Side-Chain Preferences of a Nanobody Modelled Against PleD

An arginine projects from a helix of the response regulator PleD from Chloroflexota, offering a partner both a positive charge and a long aliphatic stem. The same helix carries alanines, an isoleucine and an aspartate, and beside it runs a strand bearing a tyrosine and a phenylalanine. This surface is the target of the nanobody examined here. Every structure and every effect on binding described below is predicted by computation rather than measured.

Target sequence: MTPISDWRVLVIEDEADSMEVVKELFEHHQVSCWAVGTAEEALAMIAEVQPNLFVVDLALPGMDGWGFLKTIKDDPNTAHIPAVAVTAYHSANVARQAIDAGFRAYFPKPLDTMSFVRELSRMLG

Starting nanobody sequence: QVQLQESGGGLVQPGGSLRLSCTASESIFSNSDMGWYRQISGKERELVARIRIGGGRIDYSDSVKGRFTITRDNTKNTVYLQMNSLKRGDTAVYYCNAIDFGPTTVQRIWGQGTQVTVSS

Backbone model:
């Protein structure tokens, strides 16, 4: 079990308002969080940040969230790090695809500010 | 706390049959695709059978089609896997699995697993 104080969350989100919401949620719970706007930036930061959780918007410019997941799962140094999906595209089929692709969980936007960190904590616990 | 409870595994001879059961809470069962995965020793878990919410779409892996049948009993919050014509290659730990469409989060839930051994 990884206590919340030990989480190191790398957030990939290209929409500024959405990024700020996620950052504020993690800051409110005293969770260490780094946020970037592209998957390419996130990949470049992994060695410095040493994340133990990824929060990934599926719809990103350039490499999308699906491509990001495949990249981290194909690398033995990062394959064990859980990733959760966040998206404005909500459908049952997208959710199934995200879970089948290897995301630990899927959160449709808008994120529920009352429950997001709590659900992550229960899931990763 | 166990959210999915499997039963029905055991030792059986080639050509024999077993029926696996997985019971979930009503809240999980009513909002989940339910299914079975297996882990053959030394391999990654693989899909065996899955039945979507509502029971309309059923998927089977090619290796079990025609031999295994998944069914869903909504009155008992239980899914069953009827395994017929068992082969030694079906020996594995079988896991009940749910994709739970919760109010704020979709996530996968695993059972504890039940051993099926096909041996003479």
């Amino acid at each position: 079990m990884t206590p919340i104080s030990d989480w190191r969350v790398l957030v990939i989100e290209d929409e500024a308002d959405s990024m700020e919401v996620v950052k504020e949620l993690f800051e409110h719970h005293q969770v260490s969080c780094w946020a970037v706007g592209t998957a390419e930036e996130a990949l470049a930061m992994i060695a410095e940040v040493q994340p133990n959780l990824f929060v990934v918007d599926l719809a990103l410019p350039g490499m999308d969230g699906w491509g990001f997941l495949k990249t981290i799962k194909d690398d033995p140094n990062t394959a064990h790090i859980p990733a959760v999906a966040v998206t404005a595209y909500h459908s049952a089929n997208v959710a199934r695809q995200a879970i089948d692709a290897g995301f630990r969980a899927y959160f449709p936007k808008p994120l529920d500010t009352m429950s997001f960190v709590r659900e992550l904590s229960r899931m990763l616990g | 706390q166990v959210q999915l409870q499997e039963s029905g595994g055991g030792l059986v001879q080639p050509g024999g049959s077993l029926r696996l059961s997985c019971t979930a809470s009503e809240s999980i069962f009513s909002n989940s695709d339910m299914g079975w995965y297996r882990q053959i020793s030394g391999k990654e878990r693989e899909l065996v059978a899955r039945i979507r919410i509502g029971g309309g779409r059923i998927d089977y892996s090619d290796s079990v089609k025609g031999r295994f049948t998944i069914t869903r009993d909504n009155t008992k919050n239980t899914v069953y896997l009827q395994m017929n014509s068992l082969k030694r290659g079906d020996t594995a730990v079988y896991y009940c699995n749910a994709i739970d469409f919760g109010p704020t989060t979709v996530q996968r839930i695993w059972g504890q697993g039940t051993q099926v051994t096909v041996s003479s």

Residues are numbered sequentially along each chain, without an antibody numbering scheme. In the starting model, binder Asp33 in CDR1 forms a salt bridge with the helical arginine, target Arg96, and binder Arg50 in CDR2 forms one with target Asp100. CDR3 lies across the helix and the adjacent strand. Each step applies its swaps to the running best, initially this starting design.

The first step assesses the D33S/T104S variant, whose predicted binding is far weaker than that of the running best. Binder Asp33 had paired with target Arg96, and Thr104 in CDR3 had rested against target Asp112, but the variant cannot be placed reliably on the target. Serine removes a charge at one position and a methyl group at the other. The lost salt bridge is a plausible cause, although the swaps are not separated, and both are discarded.

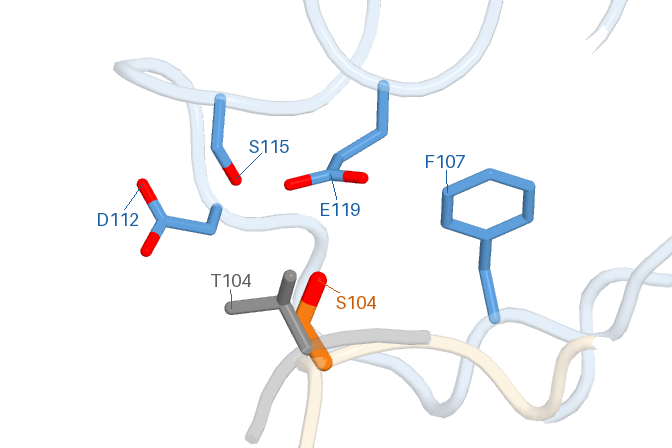
T104S is overlaid on the earlier pose, with the old side chain in gray, the new one in orange and target Phe107, Asp112, Ser115 and Glu119 in blue. Each close-up shows one of several predicted models, with close polar atoms joined by dashes; the text goes by what most predictions agree on, which may be fewer bonds.

Carrying I99S/R108F, both in CDR3, the binder is predicted to bind far worse than the running best. Binder Ile99 and Arg108 had both leaned on target Ile99, with the arginine also bridging to target Asp100. Serine offers little nonpolar surface and phenylalanine no charge, so either swap could explain why no dependable binding arrangement emerges.

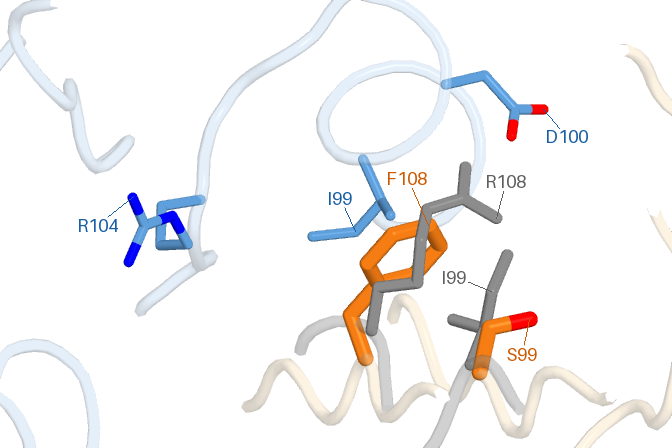
I99S and R108F are superimposed on the earlier pose near target Ile99, Asp100 and Arg104.

Adding R50K/R52N to CDR2 should make binding much weaker. Binder Arg50 had paired with target Asp100, while binder Arg52 lay against target Arg96 despite their like charges. Keeping a positive charge with lysine and relieving repulsion with asparagine looks benign, yet the variant's position becomes uncertain. The reach or flat packing surface of arginine may matter, and the starting design remains the running best.

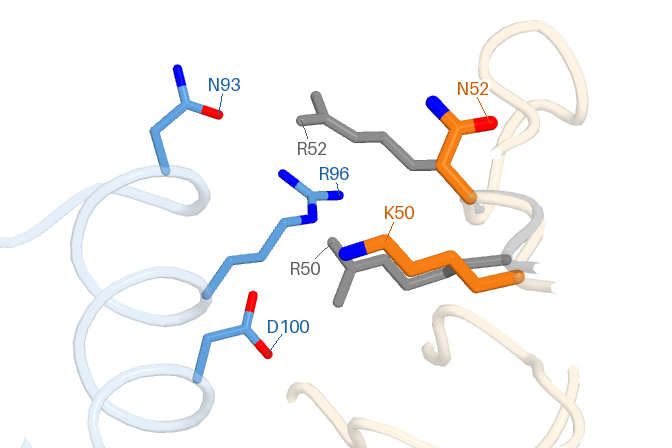
R50K and R52N are shown with target Asn93, Arg96 and Asp100.

The main point about D100H, in the binder's CDR3, is that it strengthens the predicted interaction. Neither the aspartate nor the histidine keeps a steady contact with the target, so the contacts do not explain the gain. Removing a negative charge might alter the loop's conformation or electrostatics. His100 is carried forward.

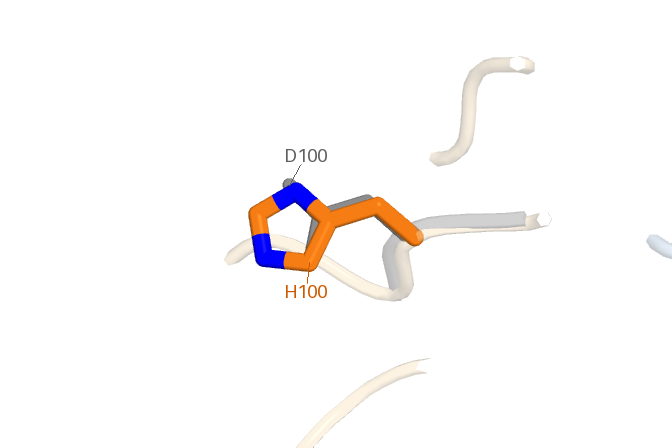
The binder swap D100H is shown, with no target residue close enough to draw.

For modelled binding, F101Y in CDR3 is very harmful. Binder Phe101 sits against target Ala92 and Arg96, whereas tyrosine keeps the alanine contact and replaces the packing on the arginine with a hydrogen bond. The swap adds only a hydroxyl, which suggests that a polar ring tip fits this patch poorly even when it finds a partner. Phe101 stays.

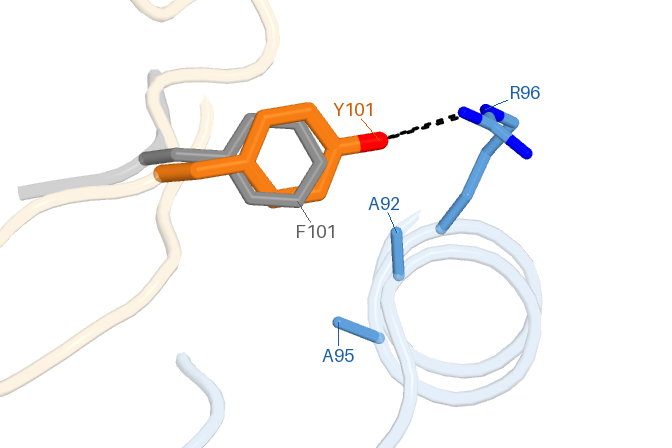
F101Y is shown beside target Ala92, Ala95 and Arg96.

The D33Q/I99F variant is assessed next, and its computed binding falls far below that of the running best. Binder Asp33 had both touched and formed a salt bridge with target Arg96, and binder Ile99 had met target Ile99. The variant has no trustworthy placement. Neutral glutamine cannot keep the ion pair, and phenylalanine may crowd the helix, but the cost of each is unknown.

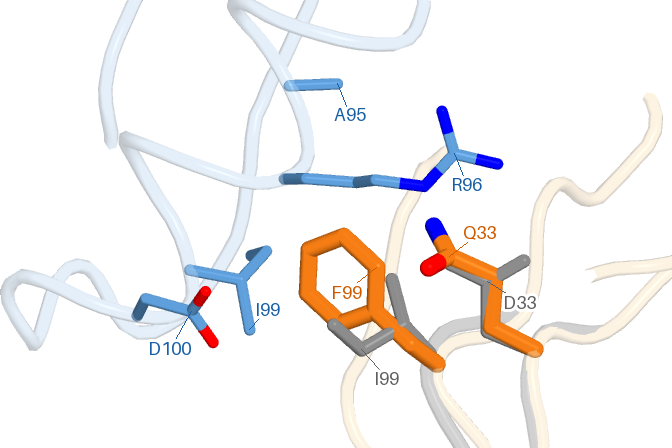
D33Q and I99F are laid onto the earlier pose beside target Ala95, Arg96, Ile99 and Asp100.

With G54D/Q107R, the binder is predicted to bind better than the running best. Position 54 in CDR2 has no lasting target contact before or after. In CDR3, Gln107 had rested on target Ala105, and the arginine replacing it instead approaches target Arg122. Like charges would ordinarily repel, so these contacts leave the gain unexplained. Both swaps are carried forward, with neither credited alone.

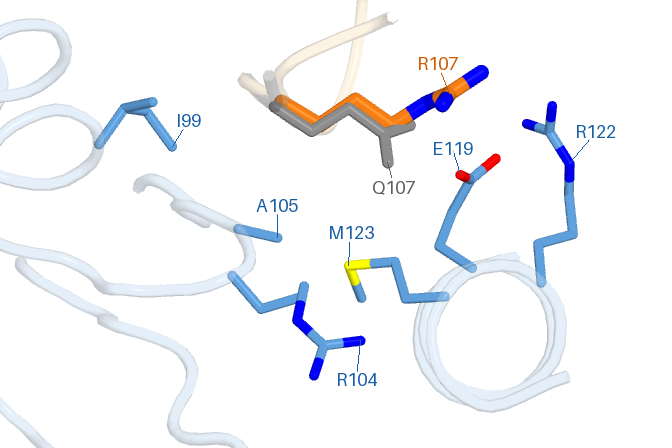
Q107R is shown among target Ile99, Arg104, Ala105, Glu119, Arg122 and Met123.

Introducing R108Q should make little difference to binding. Glutamine gives up the salt bridge to target Asp100 but still lies against target Ile99, and binder Thr105 gains a contact with target Glu119. This bridge therefore appears dispensable, perhaps because binder Arg50 also pairs with that aspartate. The running best is unchanged.

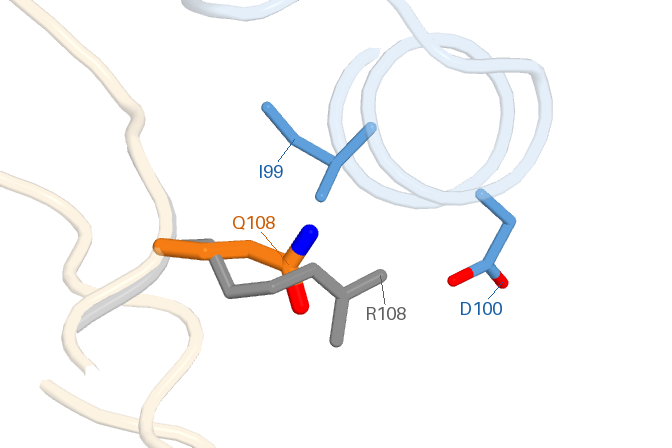
R108Q is shown with target Ile99 and Asp100.

What marks F101L/T104Y is that it leaves the predicted interaction about the same. Binder Leu101 only grazes target Ala92, Ala95 and Arg96, in place of the ring's closer packing. Binder Tyr104 meets target Asp112 as threonine did, and binder Val106 gains contact with target Ile99. Each swap may be tolerated, or one may offset the other. Neither is retained.

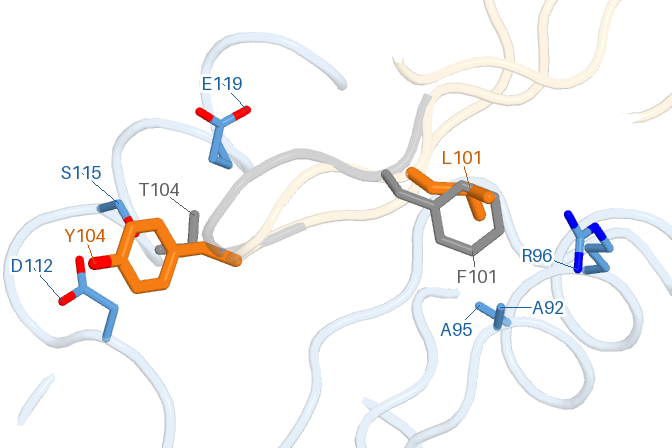
F101L and T104Y are shown with target Ala92, Ala95, Arg96, Asp112, Ser115 and Glu119.

For predicted binding, the CDR3 pair T105V/R108Q is beneficial. Binder Val105 keeps the threonine's contact with target Phe107 and adds target Glu119, while Gln108 again holds target Ile99 without the salt bridge. Because R108Q alone changes little in this same background, the gain points to T105V. Valine replaces a hydroxyl with a methyl group at nearly constant shape, which probably suits the aromatic neighbour. Both swaps enter the running best.

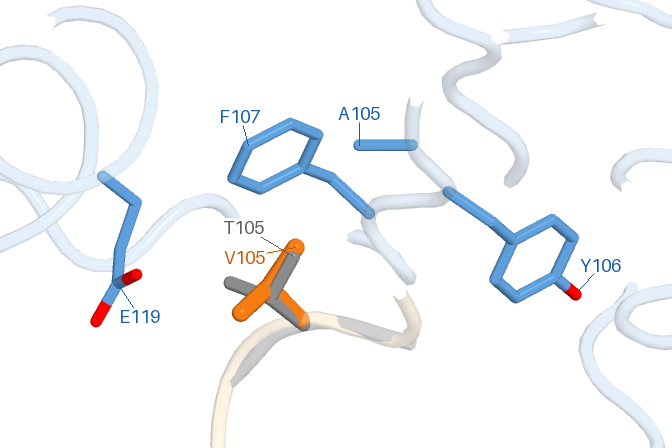
T105V is shown beside target Ala105, Tyr106, Phe107 and Glu119.

The following step examines V105T/R107Q, whose modelled binding is weaker than that of the running best. Both swaps restore starting residues. Binder Thr105 keeps target Phe107 but loses Glu119, and binder Gln107 returns from the vicinity of target Arg122 to Ala105. The decline agrees with a preference for valine at binder position 105, although it does not isolate the role of Arg107. Val105 and Arg107 stay.

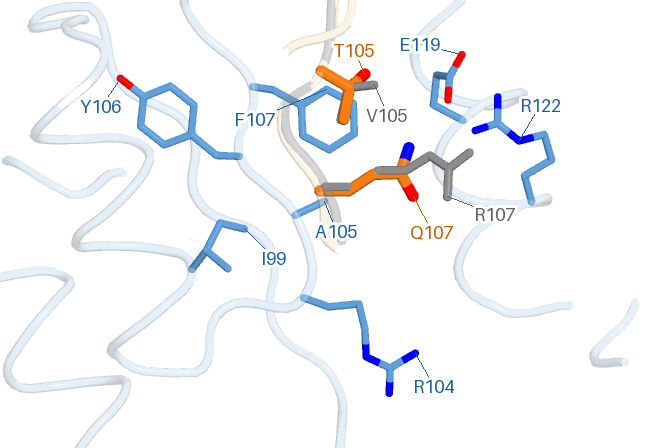
V105T and R107Q are shown with target residues including Ala105, Phe107, Glu119 and Arg122.

Bearing V106K/R107L, the binder is expected to bind far worse than the running best. Binder Val106 had nestled against target Ala95 and Tyr106, its backbone hydrogen-bonded to that of the tyrosine, and binder Arg107 had lain near target Arg122. No convincing complex is obtained for the variant. A long, charged lysine could disturb both the packing and the backbone pairing, though the leucine may also contribute.

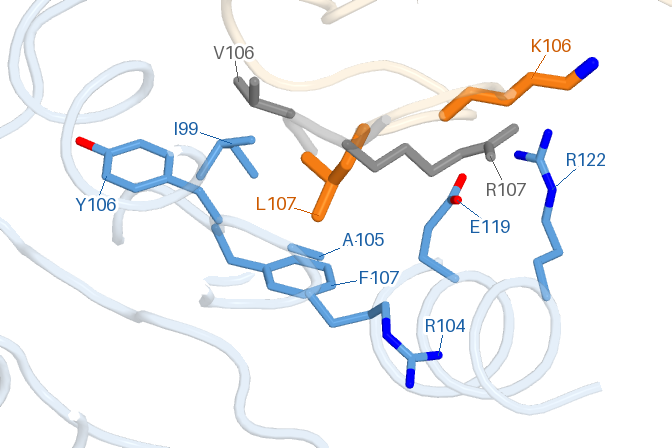
V106K and R107L are overlaid on the earlier pose near target residues including Ile99, Ala105, Tyr106 and Arg122.

Adding R57G to CDR2 should leave binding much as it is. Neither residue engages the target steadily, which is consistent with so large a side chain being removable. Elsewhere, binder Thr104 gains a hydrogen bond to target Ser115, with no evident net benefit. The swap is not kept.

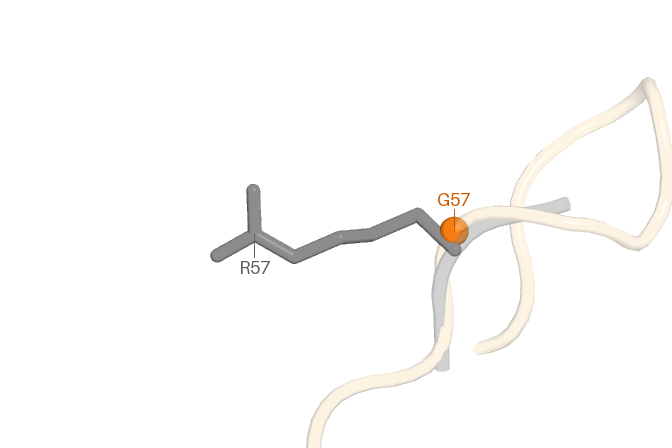
R57G is shown, with no target residue near enough to appear.

The notable effect of R50N/F101H is that it weakens the computed interaction. Binder Asn50 loses the arginine's salt bridge to target Asp100 and finds no replacement. Binder His101 still contacts target Ala92 and Arg96, and binder Asp33 gains packing against that arginine. The lost ion pair, the more polar ring or both may be responsible, and the running best stands.

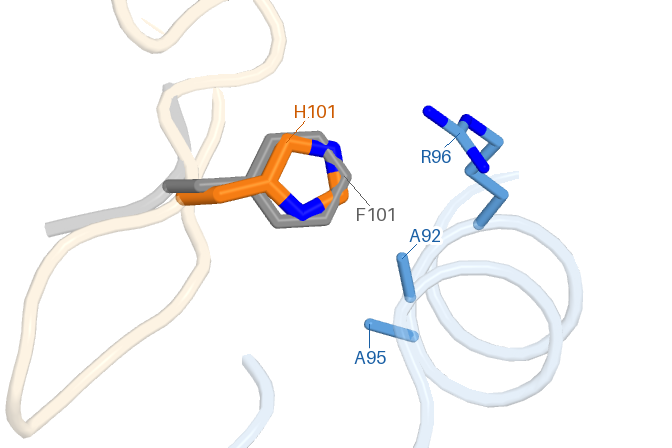
F101H is shown with target Ala92, Ala95 and Arg96.

For predicted binding, F101W is strongly detrimental. Tryptophan lies against target Ala92 and Arg96 as phenylalanine does, and binder Thr104 gains a hydrogen bond to target Ser115, so the contacts alone do not account for the loss. Taken with the tyrosine result, it suggests that this site accommodates rings larger than phenylalanine's poorly.

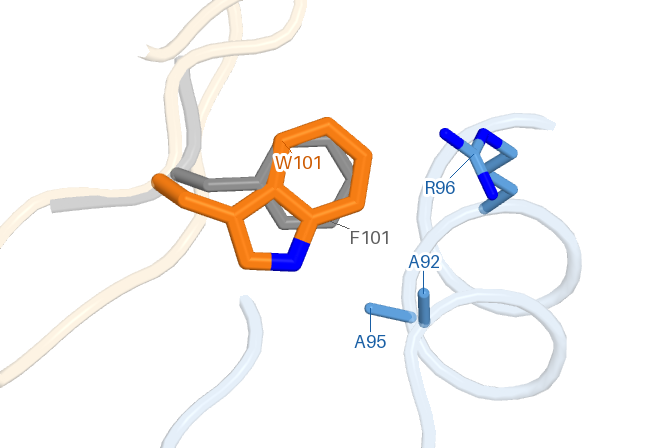
F101W is shown next to target Ala92, Ala95 and Arg96.

In the I99G/V105Y variant, modelled binding is far weaker than in the running best. Binder Ile99 had covered target Ile99, and Val105 had met target Phe107 and Glu119, but the variant's contacts cannot be assigned with confidence. Glycine removes a nonpolar side chain and loosens the backbone, while tyrosine adds considerable bulk. Either could unseat CDR3.

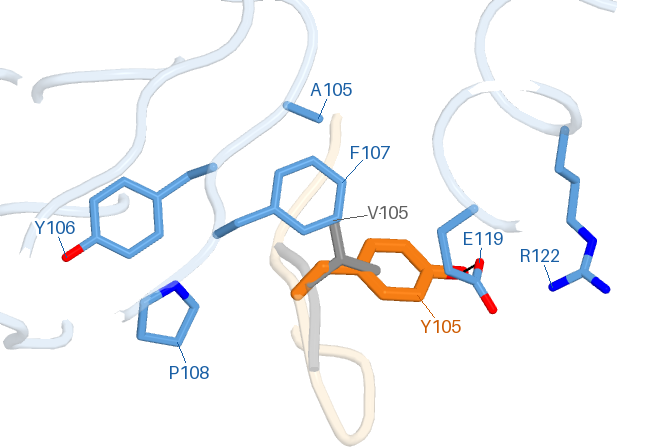
V105Y is shown among target Ala105, Tyr106, Phe107, Pro108, Glu119 and Arg122.

Carrying F101Y/V105A, the binder is predicted to bind much worse than the running best. Binder Tyr101 again keeps target Ala92 and trades packing on Arg96 for a hydrogen bond, while binder Ala105 retains the valine's contacts with target Phe107 and Glu119. F101Y alone causes a large decline in an earlier background and could suffice here, leaving the effect of alanine unresolved. Neither swap is adopted.

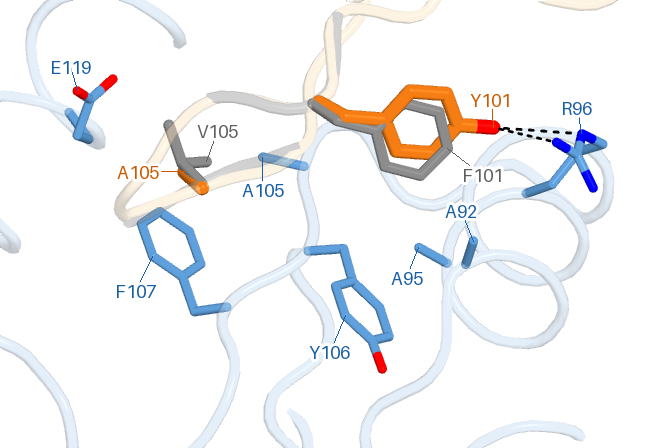
F101Y and V105A are shown with target residues including Ala92, Arg96, Phe107 and Glu119.

The best design overall is therefore G54D/D100H/T105V/Q107R/R108Q. Its interface is modelled with confidence, and its predicted binding is far better than that of the starting nanobody.

Final sequence: QVQLQESGGGLVQPGGSLRLSCTASESIFSNSDMGWYRQISGKERELVARIRIDGGRIDYSDSVKGRFTITRDNTKNTVYLQMNSLKRGDTAVYYCNAIHFGPTVVRQIWGQGTQVTVSS

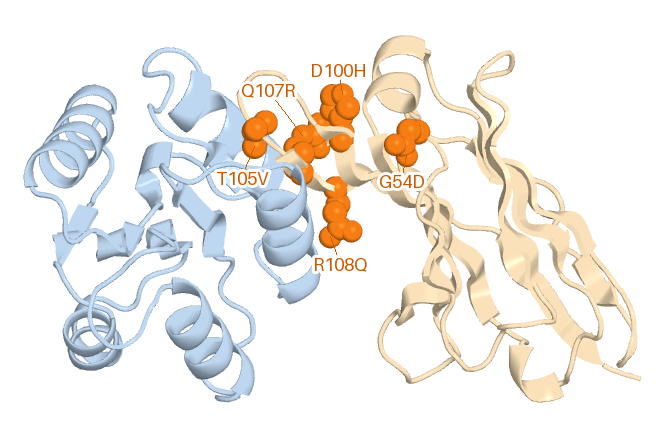
The whole final complex is shown with the target in pale blue, the binder in pale orange and the side chains that differ from the start as orange spheres.

The predictions favor a binder whose CDR3 presents nonpolar side chains of closely matched size: Ile99 against target Ile99, Phe101 against target Ala92 and Arg96, Val105 against target Phe107 and Glu119, and Val106 against target Ala95 and Tyr106, with its backbone hydrogen bond intact. Around this core they favor complementary charges, with binder Asp33 facing target Arg96 and binder Arg50 facing target Asp100. The evidence is most direct at binder positions 101 and 105, since the others change only in paired swaps. At binder position 108, glutamine serves about as well as arginine. The predictions also favor binder His100 and the combination of Asp54 with Arg107, for reasons the contacts do not reveal.

They disfavor tyrosine or tryptophan at binder position 101, along with variants that neutralize Asp33, replace Arg50, markedly shrink or enlarge Ile99, or put lysine in place of Val106. On this surface, a new hydrogen bond or the removal of a like-charge pair is no assurance of stronger predicted binding.